Substitutions in a nanobody against a beta flower protein

Our target was a 4-fold beta flower domain-containing protein from the Patescibacteria group. The site lay mostly on loops, with some helix and strand, and mixed aromatic side chains with charged ones.

Here is the target sequence, possibly a single domain of the protein: MEEIDVIYNRYGTPMLRLLEDGRLVSFTGKSIGFIKESNLFNYSGEYCGWFENGIMRDQNGHCVGFGENASDFPAPFFPFKQFKPFPGFVEFEPFRPFTGFIPFKPLKTFSWSEKDPISLFFK

And here is the nanobody we started from: QVQLQESGGGLVQPGGSLRLSCAASGSISDFLYMGWYRQPPGKQREWVATIFDDGLTVYADSVKGRFAISRDNAKNTVYLQMNDLKPEDTAVYYCNALTRRGSSWGQGTQVTVSS

This is the structural model for those sequences.
Amino acid sequence: MEEIDVIYNRYGTPMLRLLEDGRLVSFTGKSIGFIKESNLFNYSGEYCGWFENGIMRDQNGHCVGFGENASDFPAPFFPFKQFKPFPGFVEFEPFRPFTGFIPFKPLKTFSWSEKDPISLFFK
Amino acid sequence: QVQLQESGGGLVQPGGSLRLSCAASGSISDFLYMGWYRQPPGKQREWVATIFDDGLTVYADSVKGRFAISRDNAKNTVYLQMNDLKPEDTAVYYCNALTRRGSSWGQGTQVTVSS
């Protein structure tokens, strides 16, 4: 399963790996959430935010994290990316639930979210 | 269907400590993660902390440094050690678990922080 992006937090720490099947996994191989048509869901099926042009955003439009080639706008200042740890074994994925309601997207902001790329998925 | 039962709630003074327990009817070594949520009076339920099967822990900002989540696979139990409690920590605390079959919730235990 190929990694197609890495999501960094506001400090430049690598937090999640985006896999080609849409799964977001920790660097220890734990399934945290998944992407479906740019929308982010947890394994309870709840909508958590979206990922667009390399930026992960919460339901207030604030930046949660940024990818390797983030280009979305507006955006906060991005720190230097820290070195990625060696990734652990990726677990078998939990069964994906039916996804819930997708609200209208808010306006994007220049601000960082109070959530980070992992905590976004624990509503 | 996994059943979860919380215990350890009660009345405590500000600055005090409590330890919550969540006992599961099945082996928690098979769970993807377990965690704690809370519902303050008149507010929506909010996430508190999560522990994964490999021991990774994640905390809400409001509890970082004060709360510690842990697990004991032999007892099929997850704990929430709550230190330096504040009035805003007053809530019903719910245990949650994600298994391969889906999510399960406990009945809740009341924590009240008041002088």

Numbering ran sequentially along each chain, without an antibody scheme. The structures were all computed, as was each verdict on whether a substitution helped binding, hurt it or left it alone.

At the start, the binder's Y33, W47, T50 and F52 gathered around target F122. F52 also reached target K30 and I32, and its CDR2 neighbors D53 and D54 met the same lysine. Elsewhere, binder L32 rested on target P94, and binder L98 on target Y43. Each variant was made from the running best and compared with it, and only improvements were carried forward.

1. We began with L56T in CDR2, and the predicted effect was positive. The leucine had made no lasting contact, whereas the threonine lay against target K30, and binder D54 gained a salt bridge to that lysine. A smaller, polar side chain may have let the loop settle around the charge. L56T entered the running best.

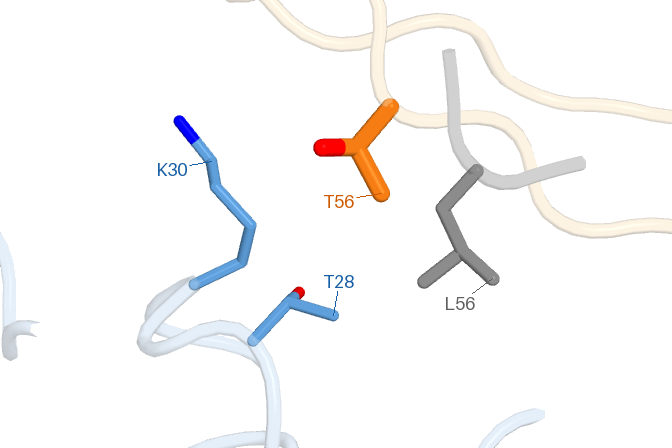
L56T near target T28 and K30, with the old side chain in gray, the new one in orange and target residues in blue. Here and below, any dashes link polar atoms that lie close in one sampled model; the discussion ignores those that don't recur across predictions.

2. L32D, in CDR1, scored below the running best. Like the leucine, the aspartate touched target P94, but it also brought a negative charge close to target E91. Repulsion, together with a smaller nonpolar surface against the proline, probably accounted for the cost.

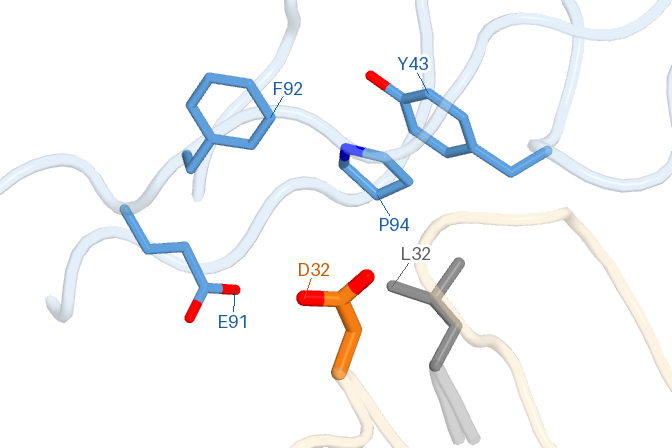
L32D with target Y43, E91, F92 and P94.

3. In CDR2, F52I gave a large predicted loss. The phenylalanine had spanned target K30 and I32, and the isoleucine kept only K30. The binder shifted, and despite new contacts, including a hydrogen bond from its Y33 to the backbone of target I32, it lost the D54 salt bridge and T56 packing at target K30. A branched side chain seemed a poor replacement for the flat ring.

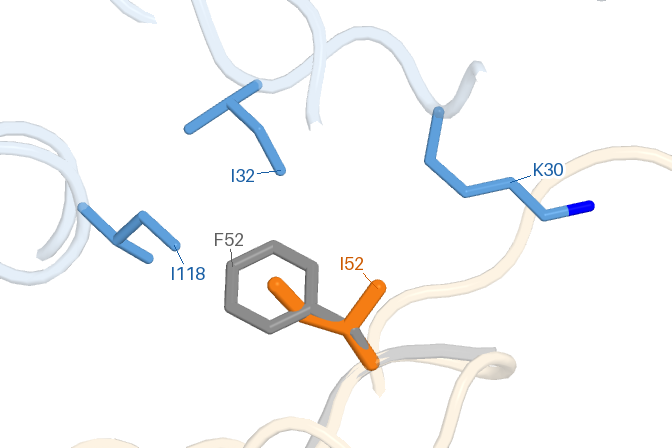
F52I with target K30, I32 and I118, the old binder overlaid on the new pose.

4. V58G, also in CDR2, was computed to be strongly unfavorable. The valine had no stable contact in the running best, yet with glycine the binder could not be placed reliably on the target. Direct contacts did not explain this; perhaps the valine supported a local shape that flexible glycine could not hold.

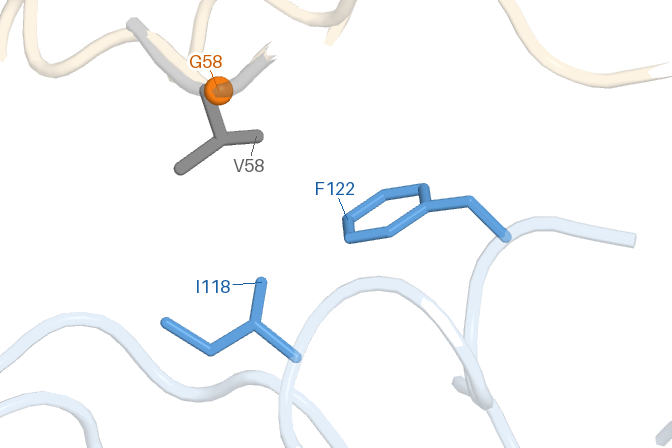
V58G with target I118 and F122, the variant overlaid on the earlier design's pose.

5. Next came F52L, which scored far below the running best. Leucine kept target I32 and let go of K30, the reverse of isoleucine. Again the pose moved, and binder D54 and T56 lost their hold on that lysine. Apparently neither aliphatic side chain could cover the patch as the ring had.

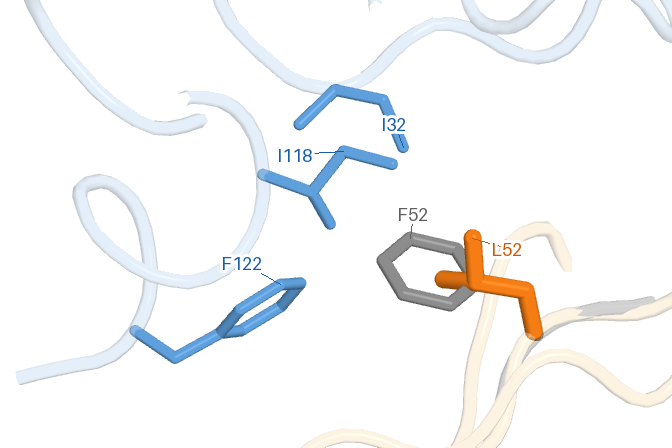
F52L with target I32, I118 and F122, the old binder overlaid on the new pose.

6. For Y33N in CDR1, the predicted effect was neutral. The tyrosine had leaned on target F122, while the asparagine found no regular partner, and binder T56 came away from target K30. Those contacts therefore looked dispensable, but with nothing gained, the running best kept its tyrosine.

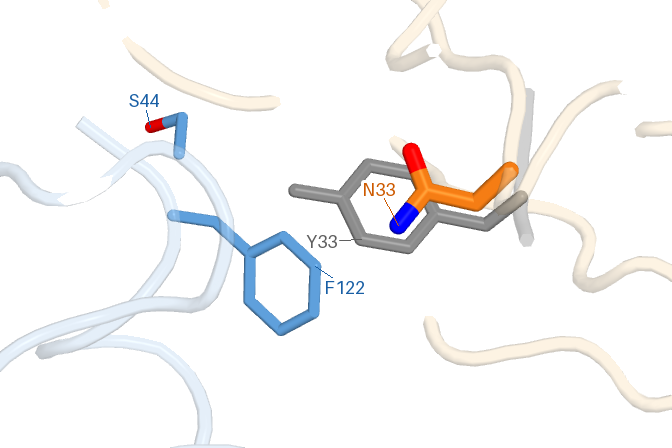
Y33N with target S44 and F122.

7. F52G brought a large predicted loss. It removed the whole side chain that had covered target K30 and I32, and no trustworthy pose emerged. That left us no new contacts to read, although the result fitted the idea that the ring anchored CDR2.

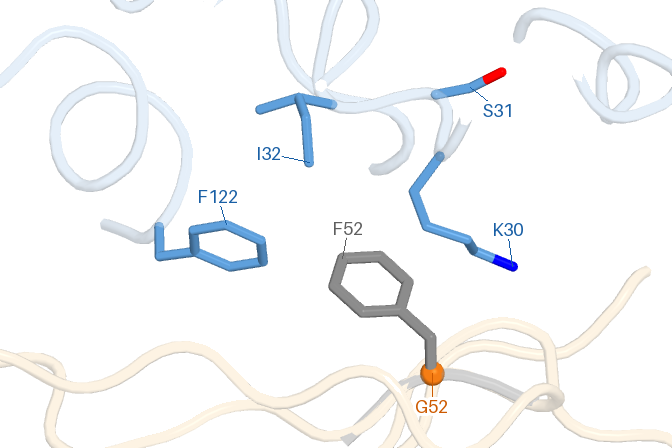
F52G with target K30, S31, I32 and F122, the variant overlaid on the earlier design's pose.

8. Back in CDR1, L32F was computed to be favorable. Where leucine had reached only target P94, phenylalanine extended across E91, E93 and P94. Aromatic rings sit well against proline and the carbon portions of glutamates, which may have helped here. The pose also shifted: framework R45 formed a salt bridge with target E46, binder L98 reached target P94, and binder S103 hydrogen-bonded to target S44, while binder T56 left target K30. L32F joined L56T in the running best.

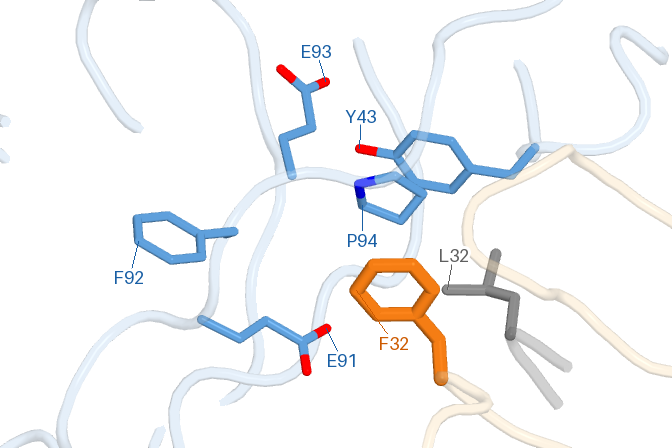
L32F with target Y43, E91, F92, E93 and P94.

9. With R100L in CDR3, the predicted effect was negative. The arginine had only grazed target F95, whereas the leucine packed against target F92. You might have expected that hydrophobic contact to help, and the contacts offered no explanation of why the variant fell behind.

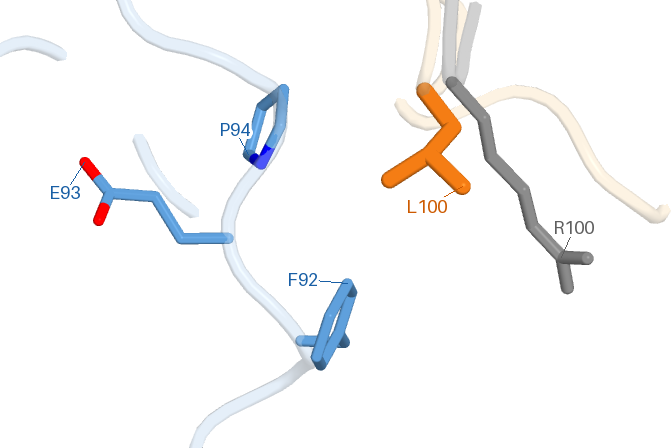
R100L with target F92, E93 and P94.

10. Y33W in CDR1 scored far below the running best. Both rings lay against target F122, so a change of partner was not the reason. Since the smaller asparagine had been tolerated earlier, one possibility was that this position had too little room for tryptophan.

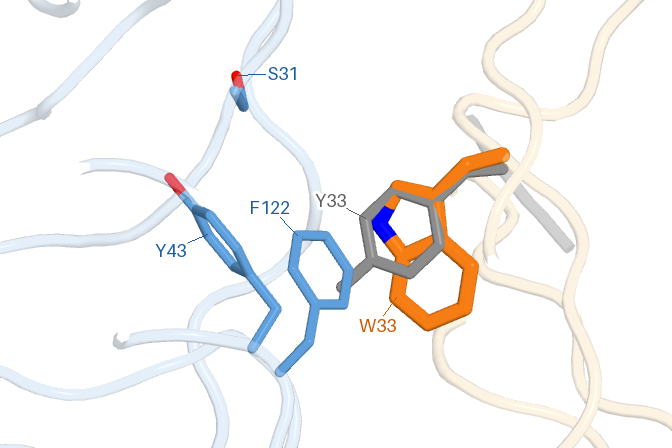
Y33W with target S31, Y43 and F122.

11. R100W scored about level with the running best and was not kept. The tryptophan brushed target F92, E93 and F95, where arginine had brushed F95 alone. Even this large ring stayed at the margin of the interface, which may be why it changed so little.

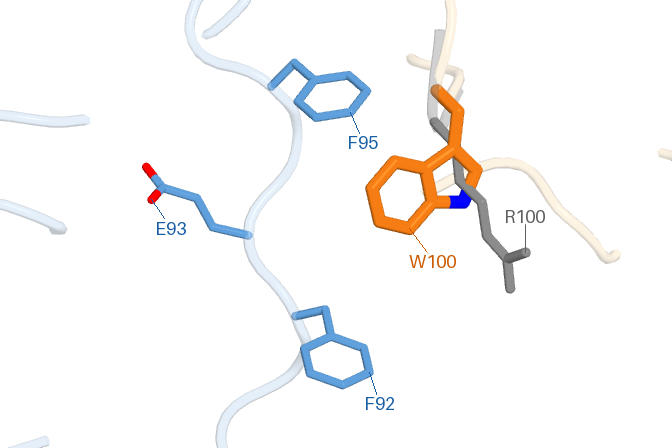
R100W with target F92, E93 and F95.

12. F52L, now on the binder carrying F32, gave a predicted loss. The phenylalanine had touched target K30, I32 and F122, and leucine retained only I32. Binder D53 and V58 picked up some packing, but Y37, R45 and S103 lost their contacts with target K123, E46 and S44, respectively. The ring's breadth seemed to matter in this pose too.

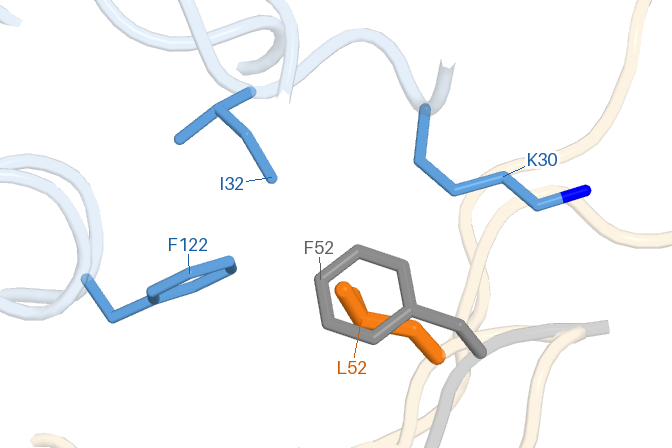
F52L with target K30, I32 and F122.

13. T50I in CDR2 was computed to be unfavorable. Isoleucine met target F122 as threonine had, and binder V58 gained contact with target I118, but the salt bridge from binder R45 to target E46 disappeared. The extra bulk may have disturbed how the neighboring framework sat on the target.

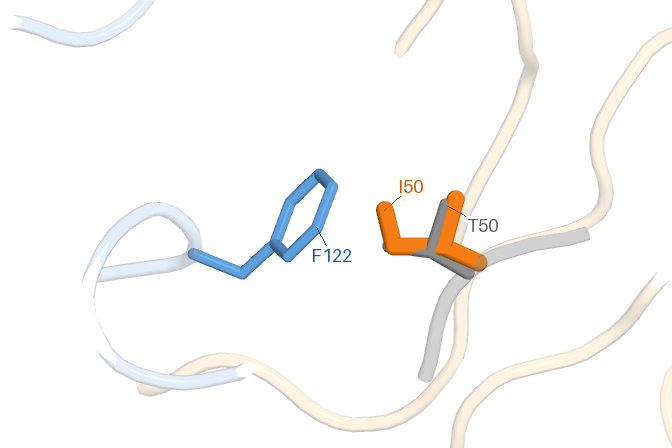
T50I with target F122.

14. F32Y in CDR1 made essentially no predicted difference. Tyrosine preserved the packing across target E91, E93 and P94 and added a hydrogen bond to the backbone of target F92. That bond may only have repaid the cost of taking a hydroxyl out of water, leaving the ring to do the work. Phenylalanine stayed.

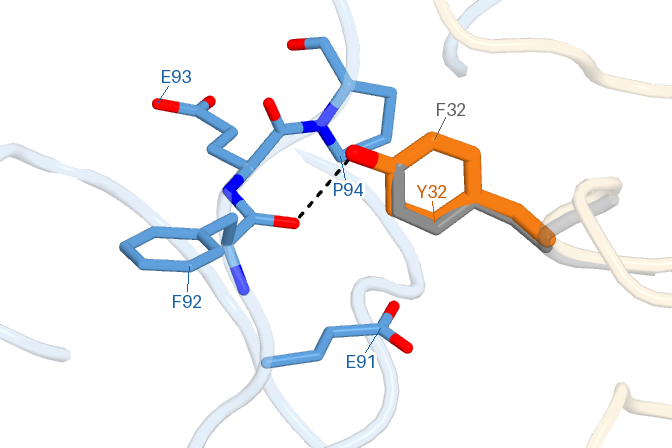
F32Y with target E91, F92, E93 and P94.

15. In CDR2, D53S produced a predicted gain. The aspartate had formed a salt bridge with target K30, but had also sat near the like charge of target E91. Serine held the lysine through a hydrogen bond, and binder D54 gained a hydrogen bond to target T28. Relief from repulsion plausibly outweighed the lost salt bridge, and D53S was carried forward.

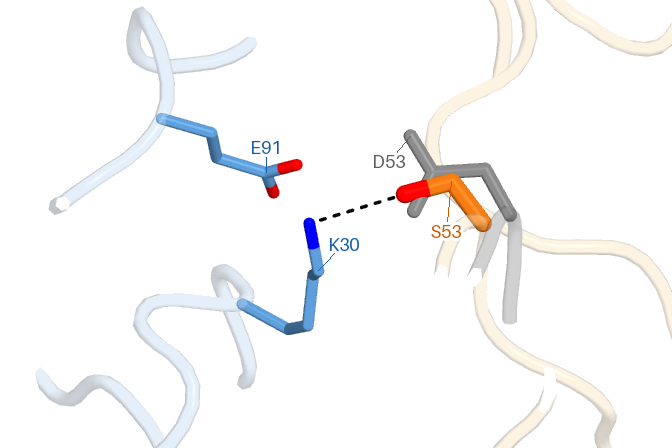
D53S with target K30 and E91.

16. L98I, in CDR3, scored below the new running best. Both isomers contacted target Y43 and P94, so the differences lay elsewhere. Binder F32 lost target E91, binder D54 traded its hydrogen bond to target T28 for a salt bridge to K30, and binder S103 settled against target S44. Branching closer to the backbone may have nudged the surrounding fit.

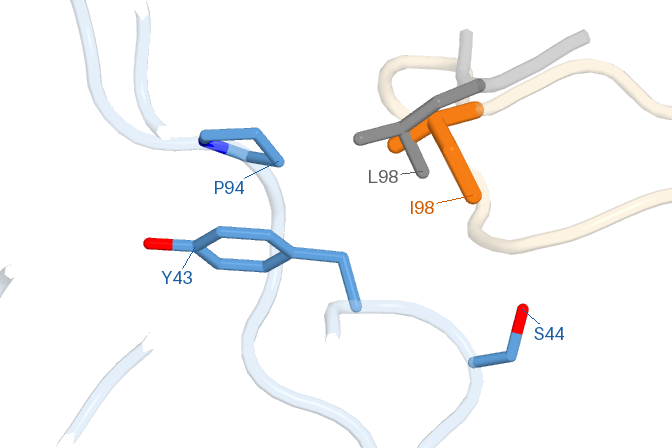
L98I with target Y43, S44 and P94.

17. The predicted effect of S103R, also in CDR3, was strongly negative. Serine had scarcely reached target S44. Arginine packed against it, hydrogen-bonded to it and to the backbone of target K123, and formed a salt bridge with target E46. Meanwhile, binder R45 lost its own bridge to E46. The arginines may have competed, though the contacts alone hardly explained so large a penalty.

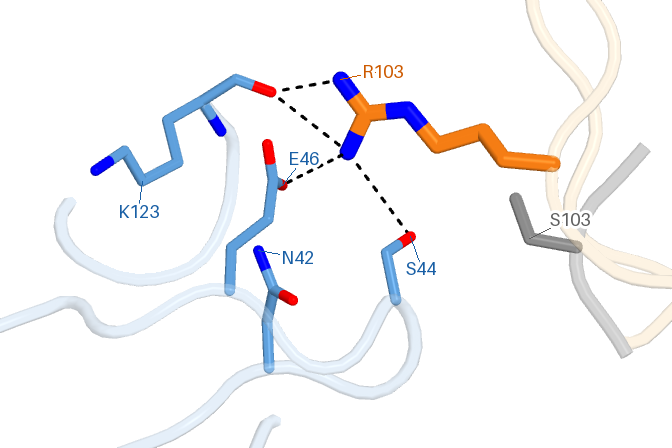
S103R with target N42, S44, E46 and K123.

18. F32V in CDR1 led to a large predicted loss. Valine still touched target P94 but fell short of E91 and E93. Binder R45 also lost target E46, and binder L98 lost target P94. Much of what had arrived with phenylalanine thus left with it, suggesting that the ring helped seat the wider interface.

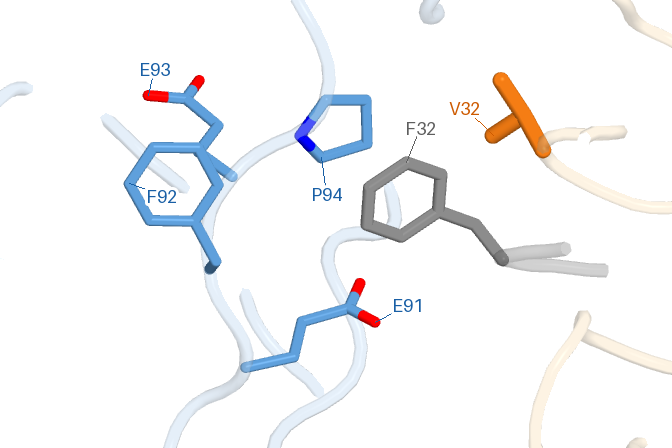
F32V with target E91, F92, E93 and P94.

So the best design overall carried L32F, D53S and L56T. It scored far above the starting nanobody, and its interface was predicted with confidence.

Here is its sequence: QVQLQESGGGLVQPGGSLRLSCAASGSISDFFYMGWYRQPPGKQREWVATIFSDGTTVYADSVKGRFAISRDNAKNTVYLQMNDLKPEDTAVYYCNALTRRGSSWGQGTQVTVSS

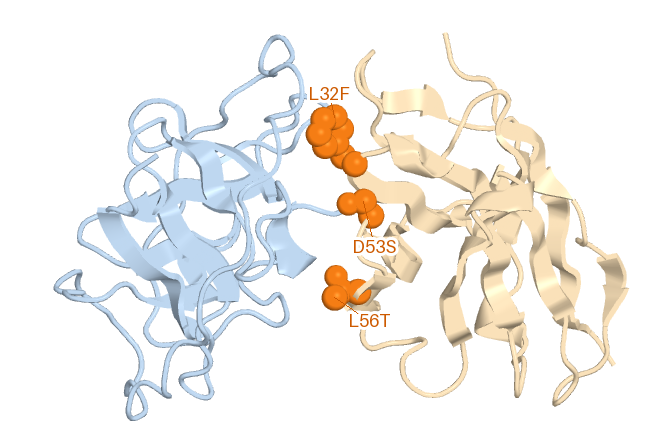
The whole final complex, with the target in pale blue, the binder in pale orange and the side chains that differ from the start as orange spheres.

What, then, did this target want from a binder? Above all, the predictions favored aromatic rings at binder positions 32 and 52. At 32, phenylalanine or tyrosine covered target E91, E93 and P94, where leucine, valine and aspartate did less well. At 52, phenylalanine spanned target K30, I32 and F122, and outscored isoleucine, leucine and glycine. Around target K30, they favored small polar side chains: an uncharged serine at 53 and threonine at 56, although the threonine's direct contact did not last.

The rest of the modelled interface came from binder Y33, W47 and T50 around target F122, L98 on target Y43 and P94, D54 at target T28 and K30, Y37 on target K123, and R45 paired with target E46. D54 and the framework positions were never varied, so their importance remained an inference.

The predictions argued against negative charge near target E91, extra bulk at binder positions 33 and 50, glycine at 58, isoleucine at 98, leucine at 100 and arginine at 103. Added contacts alone were a poor guide, since several variants made new ones and still scored below the running best.